# Fitting an antibody to a bacterial cold-shock protein

The only histidine in the target, a bacterial cold-shock protein, sat on a strand with two aromatic rings of the starting antibody against it. The rest of the site took in a short helix carrying a glutamate and an arginine, the glycine-methionine-serine loop after it, and two charged loops.

The target sequence: MITGTVKFFNADKGYGFITPESGGGDAFVHISAVERAGMSTLNKDQRVSYEMETDRRGKTSAVNLQAA

The starting antibody Fv: VH: QVQLVQSGAEVKKPGASVKVSCKASGYTFTIRLFHWVRQAPGQGLEWMGYINANDGDTKYNEKFKGKATMTSDTSASTAYMELSSLRSDDTAVYYCARLSPSDVAFEYWGQGTTVTVSS VL: DIVMTQSPSTLSASVGDRVTITCKASQSIDEYLAWYQQKPGKAPKLLISDADTLQSGVPSRFSGSGSGTEFTLTISSLQPDDFATYFCQQSFTATKTFGQGTKLEIK

Backbone model:
């Protein structure tokens, strides 16, 4: 599990980004991962834990979100 | 096994209100959103909005703002939708639905509640 | 809102036919599309999620394809149980939208 802080999230556009505490590039997050976690949205500066997953199209995104 | 059981059919006069309930039971992990979907006679499905039973957060389809009010009772695992100032064109079947834990699609549906508005 | 447009609105076919239903989105929704089957008096049943992921217990004659703005549901060999109305639905944004439906009728 990686810990990061939500940089922004726009539920109407369906995505946002998380800045990892450990450094490195921002993590893309789609609303589907938020909904799977039982949440409706993410808020700027919210602290979350997550895993990175690469889909069959080569797109890497945050999954398995939890409150941190 | 997840089940969504809705309240029974209602017959109302124009100008009245109705409150439809949706009780969730069975094993659920992560999905807290109760979605509501309308289907008028002979018509397609229209998404009305959701309530997040965890924190009361709601989102409404713009078409139903002022018509529908969504609430929940977390301790009873029950979501509610109240329709106000009923008109004949509010006659429809109203479904509650929940997303699957893995696929973010409506896997779980209530049996539907028929609301009939007639003079 | 993302508009989902299905075609055709009504499709007449015979048992054994291969049928294809198309769903078009007004903007890219990547792969975040579901297909549902609905019979009269019943709630919709989820067939396919994520454009092409067949749900457990759904017959393998059903398949989905597409990404971006155009998606198809295919029934490879139509069975009597398949006469129903079919809906697509986008899950790309918080606001969910359905296509208007395709009624599949016996010829």
């Amino acid at each position: 599990m990686i810990t990061g802080t939500v940089k922004f999230f726009n539920a109407d556009k369906g995505y946002g980004f998380i800045t990892p505490e450990s450094g490195g590039g921002d993590a893309f997050v789609h609303i589907s991962a938020v909904e799977r976690a039982g949440m409706s949205t993410l808020n700027k500066d919210q602290r979350v834990s997550y895993e990175m997953e690469t889909d069959r199209r080569g797109k890497t995104s945050a999954v398995n979100l939890q409150a941190a | 096994q997840v089940q969504l059981v809705q309240s029974g059919a209602e017959v109302k006069k124009p100008g009245a209100s109705v409150k439809v309930s949706c009780k969730a039971s069975g094993y659920t992990f992560t999905i807290r959103l109760f979605h509501w979907v309308r289907q008028a006679p002979g018509q397609g499905l229209e998404w009305m909005g959701y309530i997040n039973a965890n924190d009361g957060d709601t989102k409404y389809n713009e078409k139903f703002k002022g018509k529908a009010t969504m609430t929940s009772d977390t301790s009873a695992s029950t979501a509610y939708m109240e329709l106000s100032s009923l008109r004949s064109d509010d006659t429809a079947v109203y479904y509650c639905a929940r997303l699957s834990p893995s696929d973010v699609a409506f896997e779980y549906w209530g049996q539907g509640t028929t609301v009939t508005v007639s003079s | 809102d993302i508009v989902m447009t299905q075609s055709p609105s009504t499709l007449s076919a015979s048992v054994g036919d291969r049928v294809t239903i198309t769903c078009k989105a007004s903007q890219s929704i990547d792969e975040y599309l579901a297909w549902y089957q609905q019979k009269p008096g019943k709630a919709p049943k989820l067939l396919i999620s994520d454009a092409d992921t067949l749900q457990s217990g759904v017959p393998s004659r059903f398949s989905g394809s597409g990404s971006g703005t155009e998606f198809t549901l295919t029934i490879s060999s139509l069975q009597p149980d398949d006469f129903a109305t079919y809906f697509c639905q986008q899950s790309f944004t918080a606001t969910k939208t359905f296509g208007q439906g395709t009624k599949l009728e016996i010829k």

Every structure and every change in binding described here came from computation rather than experiment. Residues are numbered sequentially along each chain, not by an antibody numbering scheme. Each design was compared with the best one so far, called the working design.

## Design 1: heavy-chain L33F

Computed binding went up with heavy-chain L33F. In CDR-H1, leucine had rested against target Ser40 alone, whereas phenylalanine reached Glu35, Gly38, Met39 and Ser40. Heavy-chain Asn52 also gained a hydrogen bond to target Ser40, and heavy-chain Asn54 one to the backbone of target Gly38. The broad ring probably fitted better where the helix runs into the loop. This became the working design.

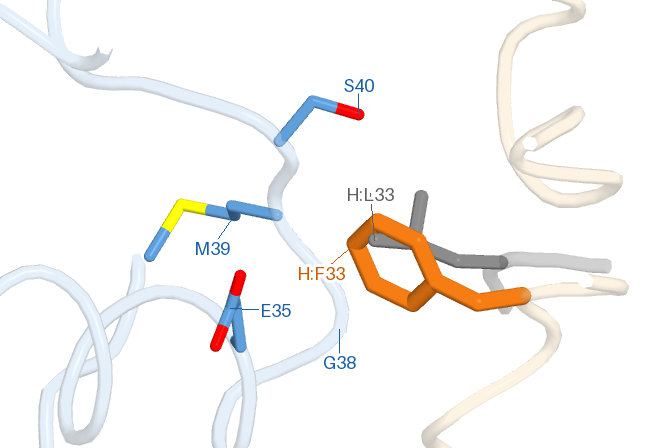
Heavy-chain L33F, with the old side chain in gray, the new one in orange, and target Glu35, Gly38, Met39 and Ser40 in blue. In every panel, a dashed line is a polar contact in that particular model; the text counts only contacts that most of the models share.

## Design 2: light-chain D30G

Light-chain D30G left computed binding about level. The CDR-L1 aspartate had formed a salt bridge with target Lys59, and glycine made no lasting contact. That bridge apparently contributed little, as often happens when water competes for both charges. The aspartate stayed.

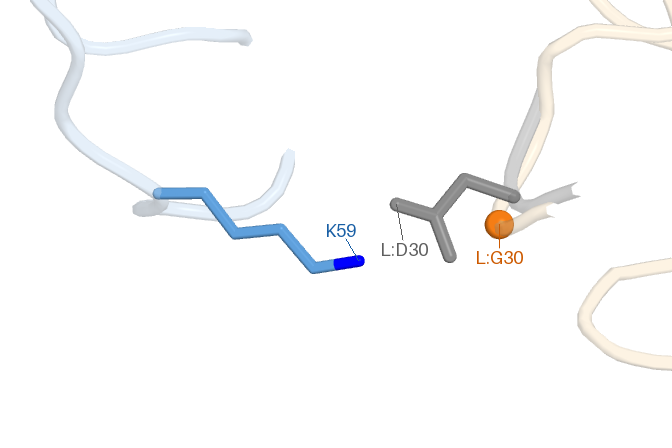
Light-chain D30G beside target Lys59.

## Design 3: heavy-chain F33Y/Y50T

With heavy-chain F33Y/Y50T, computed binding went down sharply. Heavy-chain Phe33 had covered the target's helix-loop junction, and Tyr50 in CDR-H2 had leaned on target Ser40. The new complex could not be modelled reliably, so its contacts offered no explanation and neither swap could be singled out. Both were dropped.

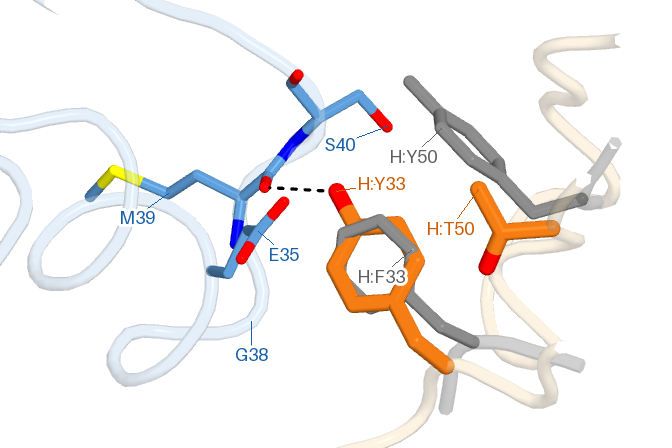
Heavy-chain F33Y/Y50T with target Glu35, Gly38, Met39 and Ser40.

## Design 4: light-chain T93S

Light-chain T93S sent computed binding down. Threonine in CDR-L3 had sat against target Asp12 and Lys13, while serine only grazed target Ala11, Asp12, Gly14 and Ile31. Serine keeps the hydroxyl but lacks the methyl group, which may have supplied the close fit. Although light-chain Tyr32 gained a hydrogen bond to target His30, the swap was not kept.

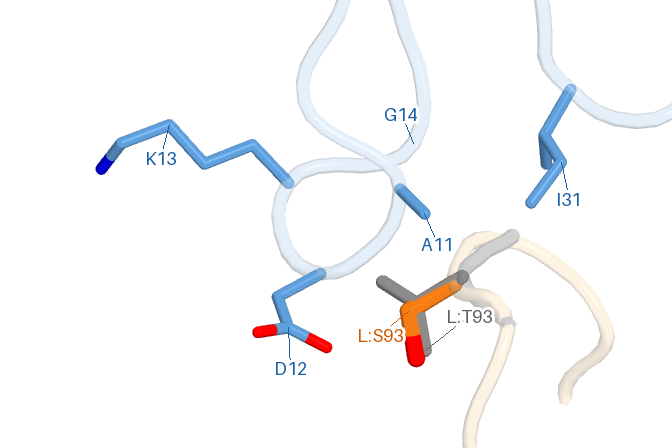
Light-chain T93S among target Ala11, Asp12, Lys13, Gly14 and Ile31.

## Design 5: heavy-chain Y50V/light-chain D50N

Computed binding went down for heavy-chain Y50V/light-chain D50N. Valine lost the tyrosine's contact with target Ser40. In CDR-L2, an aspartate that had brushed target Arg56 became an asparagine with a backbone hydrogen bond to Arg57.

Elsewhere, heavy-chain Arg32 met target Gly38 and light-chain Phe92 met target Tyr15, while heavy-chain Asn54 lost its bond to Gly38. Removing either the ring or a negative charge near two arginines could have been costly. Neither swap was retained.

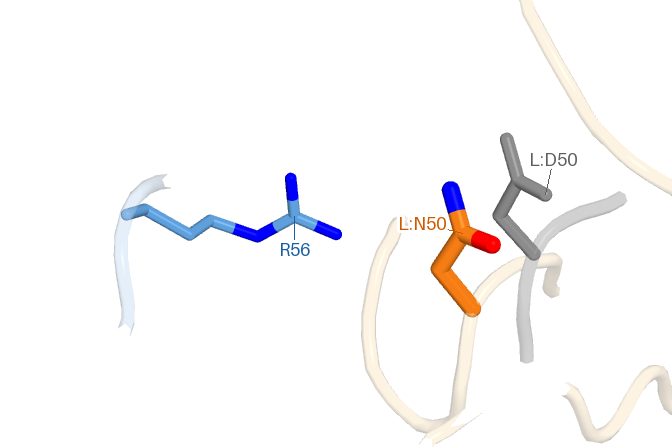
Light-chain D50N next to target Arg56.

## Design 6: heavy-chain D55E

Heavy-chain D55E moved computed binding up. The CDR-H2 aspartate had hardly reached target Ser40. Glutamate lay against target Met39 and hydrogen-bonded to the Ser40 backbone, although heavy-chain Asn54 gave up its bond to target Gly38. With the charge unchanged, the extra methylene's reach was the likely benefit. Glu55 joined Phe33 in the working design's heavy chain.

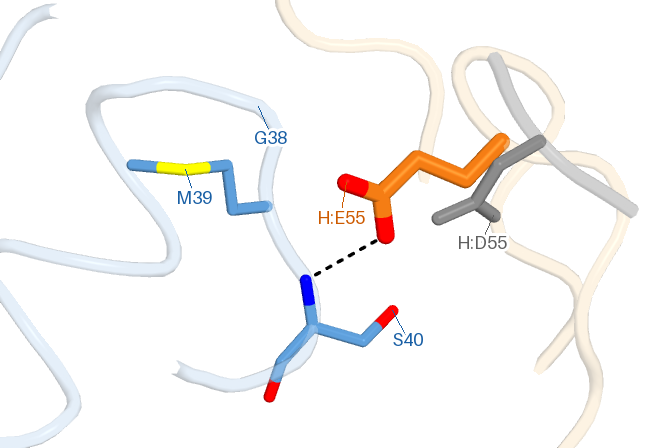
Heavy-chain D55E alongside target Gly38, Met39 and Ser40.

## Design 7: heavy-chain F33L/D57N

Heavy-chain F33L/D57N took computed binding far down. Leucine only skimmed target Glu35, Met39 and Ser40, while the new CDR-H2 asparagine preserved the aspartate's hydrogen bond to Ser40. Heavy-chain Leu99 gained contact with target Glu35, but heavy-chain Asn52 lost its bond to Ser40 and heavy-chain Glu55 lost its hold on the loop. The pattern suggested the missing ring mattered, though this pair could not establish that. It was set aside.

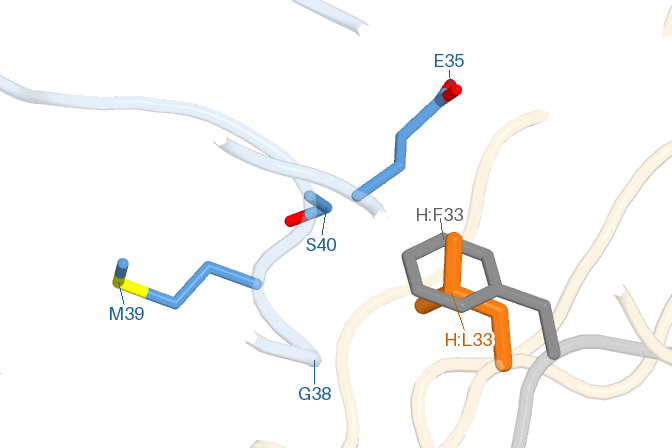
Heavy-chain F33L facing target Glu35, Gly38, Met39 and Ser40.

## Design 8: heavy-chain F33N/P101K

Computed binding went down steeply with heavy-chain F33N/P101K. The small, polar asparagine made only glancing contact with target Glu35 and Met39. Lysine in CDR-H3, like proline before it, scarcely met target Arg36. Heavy-chain Glu55 and Asp57 both lost hydrogen bonds to target Ser40. Lost packing, a looser CDR-H3 or a positive charge near arginine could each have contributed. The working design stood.

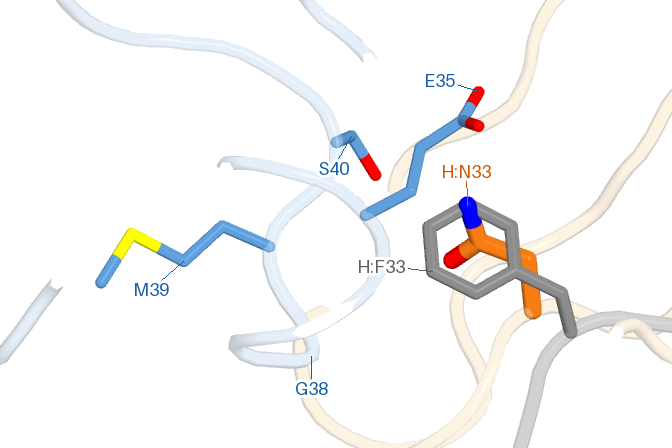
Heavy-chain F33N with target Glu35, Gly38, Met39 and Ser40.

## Design 9: heavy-chain F33L/D57Y

After heavy-chain F33L/D57Y, computed binding was down by a wide margin. Of the ring's four target partners, leucine kept only Glu35, which heavy-chain Leu99 now touched too. Tyrosine replaced the aspartate's hydrogen bond to target Ser40 with simple packing. Heavy-chain Glu55 left target Met39 and shifted its bond from the Ser40 backbone to the side chain. Both swaps altered the grip on one loop, so their effects could not be separated, and both were discarded.

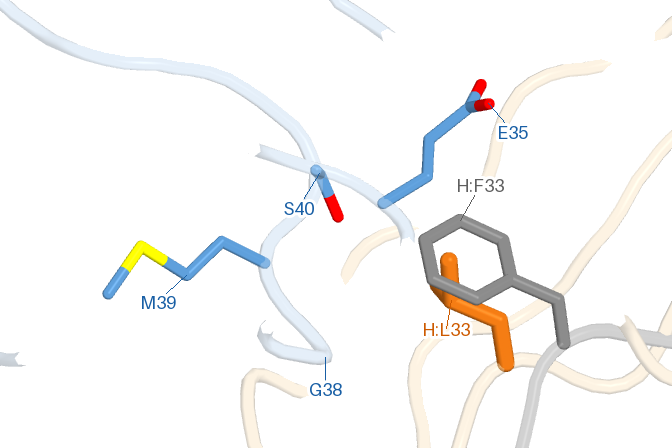
Heavy-chain F33L near target Glu35, Gly38, Met39 and Ser40.

## Design 10: light-chain A94M

Light-chain A94M drove computed binding sharply down. The CDR-L3 alanine had nestled against target Ala11, with a hydrogen bond joining their backbones. Methionine kept both interactions and also reached target Ile31, Glu35 and Ser40. The contacts alone did not explain the loss, though a long side chain may have crowded a space suited to a methyl group. Alanine stayed.

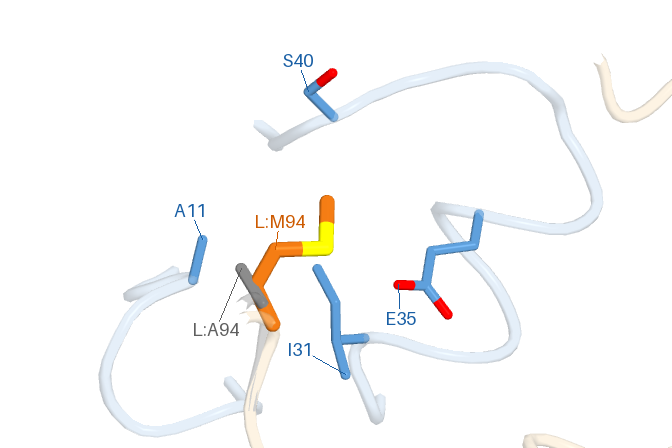
Light-chain A94M among target Ala11, Ile31, Glu35 and Ser40.

## Design 11: heavy-chain N52S

Computed binding went a long way down with heavy-chain N52S. The CDR-H2 asparagine had hydrogen-bonded to both target Ser40 and the Gly38 backbone. The shorter serine found no stable contact, and heavy-chain Glu55 also lost target Met39 and the Ser40 backbone. An amide can donate and accept hydrogen bonds at once, so asparagine may have held the loop in place for its neighbours. It was retained.

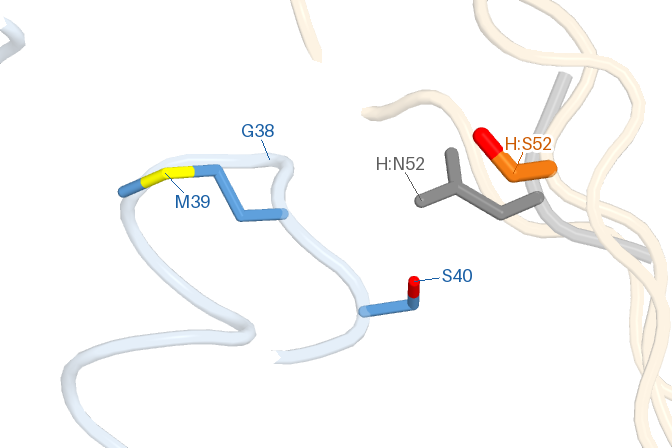
Heavy-chain N52S beside target Gly38, Met39 and Ser40.

## Design 12: heavy-chain F33L

On its own, heavy-chain F33L brought computed binding far down. Leucine touched only target Ser40. Heavy-chain Asn52 lost both hydrogen bonds and heavy-chain Glu55 slipped off target Met39, while heavy-chain Leu99 gained contact with target Glu35. This isolated the swap shared by designs 7 and 9 and showed it was sufficient for a large predicted loss. The ring, which stayed, seemed to support the polar contacts around it.

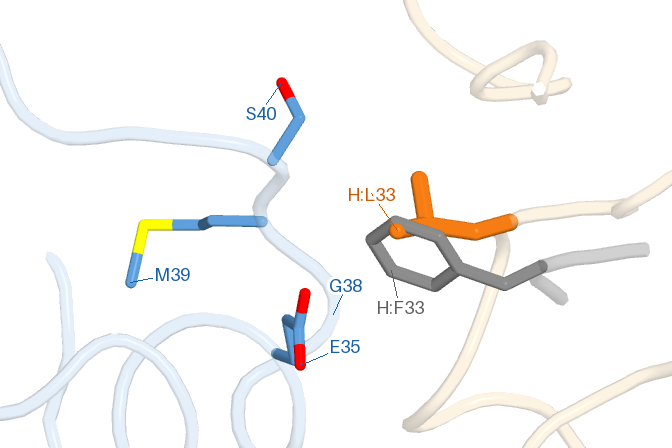
Heavy-chain F33L shown with target Glu35, Gly38, Met39 and Ser40.

## Design 13: light-chain E31D/Y32W

Light-chain E31D/Y32W pushed computed binding steeply down. In CDR-L1, aspartate remained near the like charge of target Asp55 and added a salt bridge to its contact with target Arg57. Tryptophan lay against target His30 and Ser32 but lacked the tyrosine's hydrogen bond to His30. Its bulk may have been awkward, but neither swap was tested alone. The pair was dropped.

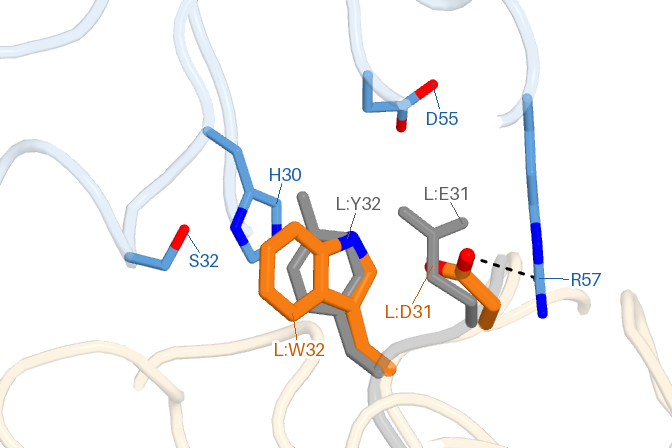
Light-chain E31D/Y32W with target His30, Ser32, Asp55 and Arg57.

## Design 14: light-chain Y32S

Computed binding held roughly steady with light-chain Y32S. Tyrosine had both packed against target His30 and hydrogen-bonded to it, whereas serine made only faint contact. Meanwhile, light-chain Glu31 was no longer close to target Asp55. Relief of that repulsion may have offset the loss, or the tyrosine may have added little overall. The working design kept tyrosine.

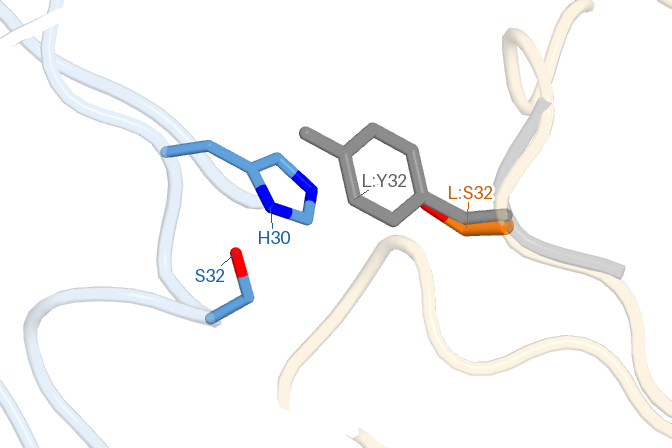
Light-chain Y32S next to target His30 and Ser32.

## Design 15: heavy-chain F33Y

With heavy-chain F33Y, computed binding went down. The ring still covered target Glu35, Gly38 and Met39, and tyrosine added hydrogen bonds to the Met39 and Ser40 backbones and the Ser40 side chain. Those gains did not account for the outcome. Perhaps stripping water from the hydroxyl cost more than the bonds repaid. Phenylalanine remained.

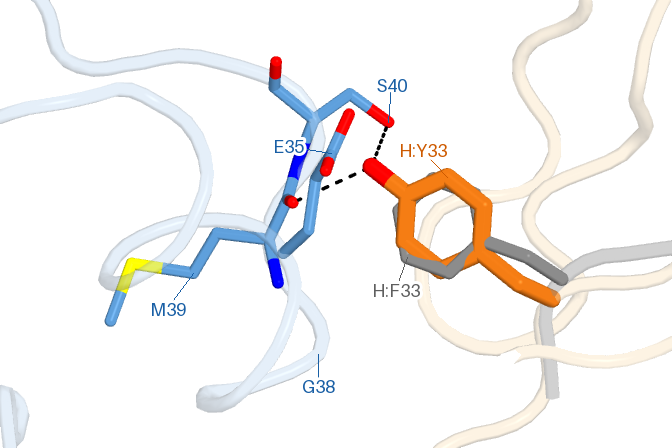
Heavy-chain F33Y facing target Glu35, Gly38, Met39 and Ser40.

## Design 16: light-chain Y32H

Light-chain Y32H sent computed binding up. Histidine rested against target His30 and hydrogen-bonded to it, just as tyrosine had, so the contacts gave no clear reason. A smaller polar ring may have made the same interactions with less crowding. Light-chain His32 entered the working design.

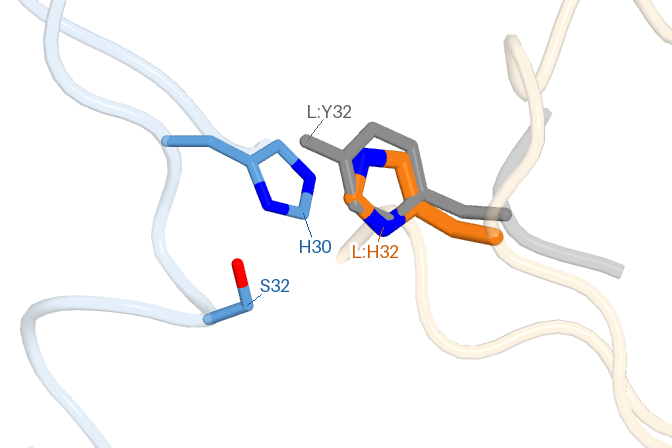
Light-chain Y32H beside target His30 and Ser32.

## Design 17: light-chain H32F

Computed binding went down after light-chain H32F. Phenylalanine stayed against target His30 but had no polar atom for the hydrogen bond. That bond was unlikely to be the whole story, since serine had matched tyrosine without it. Histidine's advantage more plausibly combined modest size, polarity and ring contact, and it was kept.

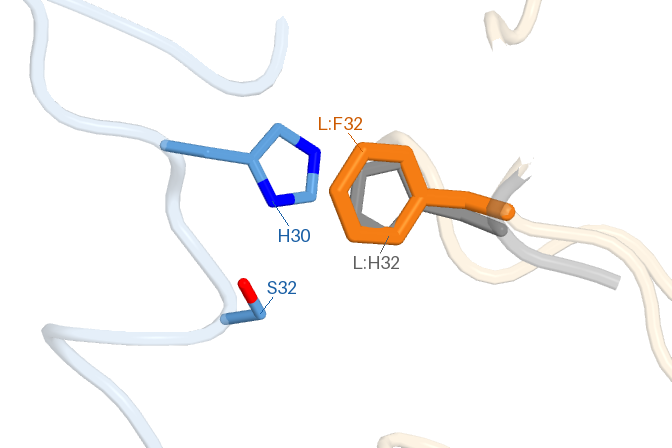
Light-chain H32F with target His30 and Ser32.

## Design 18: heavy-chain L99H/light-chain K96R

Heavy-chain L99H/light-chain K96R moved computed binding up. Histidine in CDR-H3 only brushed target Glu35, as leucine had, and arginine in CDR-L3 preserved the lysine's salt bridge to that glutamate. Heavy-chain Glu55 gained another hydrogen bond to target Ser40, while heavy-chain Ile31 lost contact with target Arg36. Arginine's flat guanidinium group can pair well with a carboxylate, but either swap might have produced the gain. Both were carried forward.

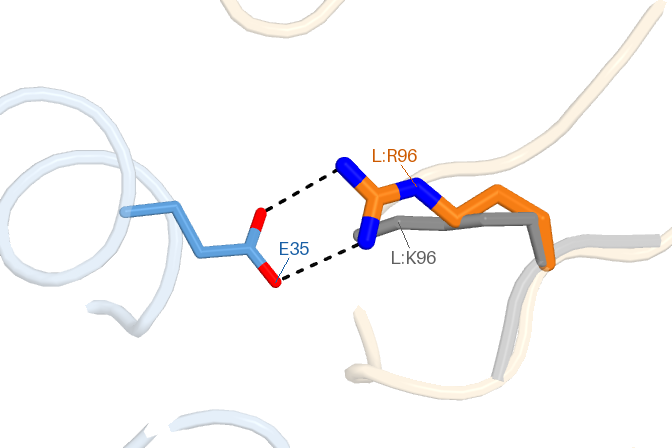
Light-chain K96R near target Glu35.

## The resulting antibody

Design 18 was the best overall, combining heavy-chain L33F/D55E/L99H with light-chain Y32H/K96R. Its computed binding was far above that of the starting antibody, and its interface was predicted with confidence.

The final sequence: VH: QVQLVQSGAEVKKPGASVKVSCKASGYTFTIRFFHWVRQAPGQGLEWMGYINANEGDTKYNEKFKGKATMTSDTSASTAYMELSSLRSDDTAVYYCARHSPSDVAFEYWGQGTTVTVSS VL: DIVMTQSPSTLSASVGDRVTITCKASQSIDEHLAWYQQKPGKAPKLLISDADTLQSGVPSRFSGSGSGTEFTLTISSLQPDDFATYFCQQSFTATRTFGQGTKLEIK

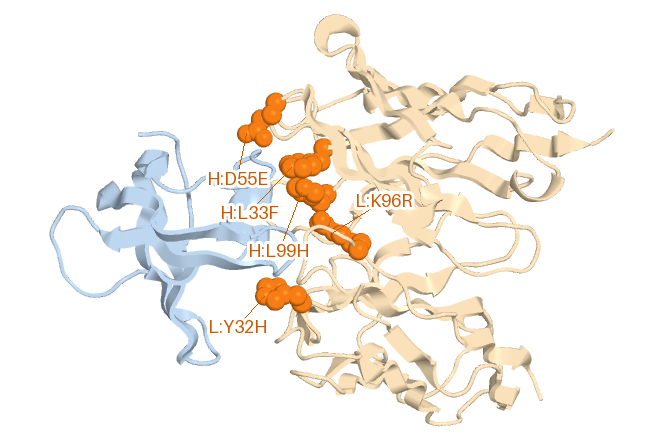
The whole final complex, with the target in pale blue, the antibody in pale orange and the side chains that differ from the start as orange spheres.

## What this target wanted from a binder

The predictions favored a close fit around target Glu35 and the loop from Gly38 to Ser40. That meant a plain aromatic ring at heavy-chain position 33, an amide at 52 to bond with the loop twice, and glutamate's reach at 55. Heavy-chain Tyr50 and Asp57 also stayed, although they were only ever changed alongside other swaps.

In the light chain, the predictions favored a compact polar ring at position 32, opposite target His30. Along target Ala11 to Lys13, they preferred a branched threonine at light-chain 93 and a small alanine at 94. Near target Glu35, light-chain Arg96 and heavy-chain His99 were favored as a pair, with the arginine supplying the salt bridge. The bridge from light-chain Asp30 appeared dispensable.

The predictions argued against leucine or tyrosine at heavy-chain 33, shortening heavy-chain Asn52 or light-chain Thr93 to serine, a nonpolar ring at light-chain 32, and bulk at light-chain 94. Extra contacts were an unreliable guide: heavy-chain Tyr33 and light-chain Met94 each added some, and computed binding went down both times.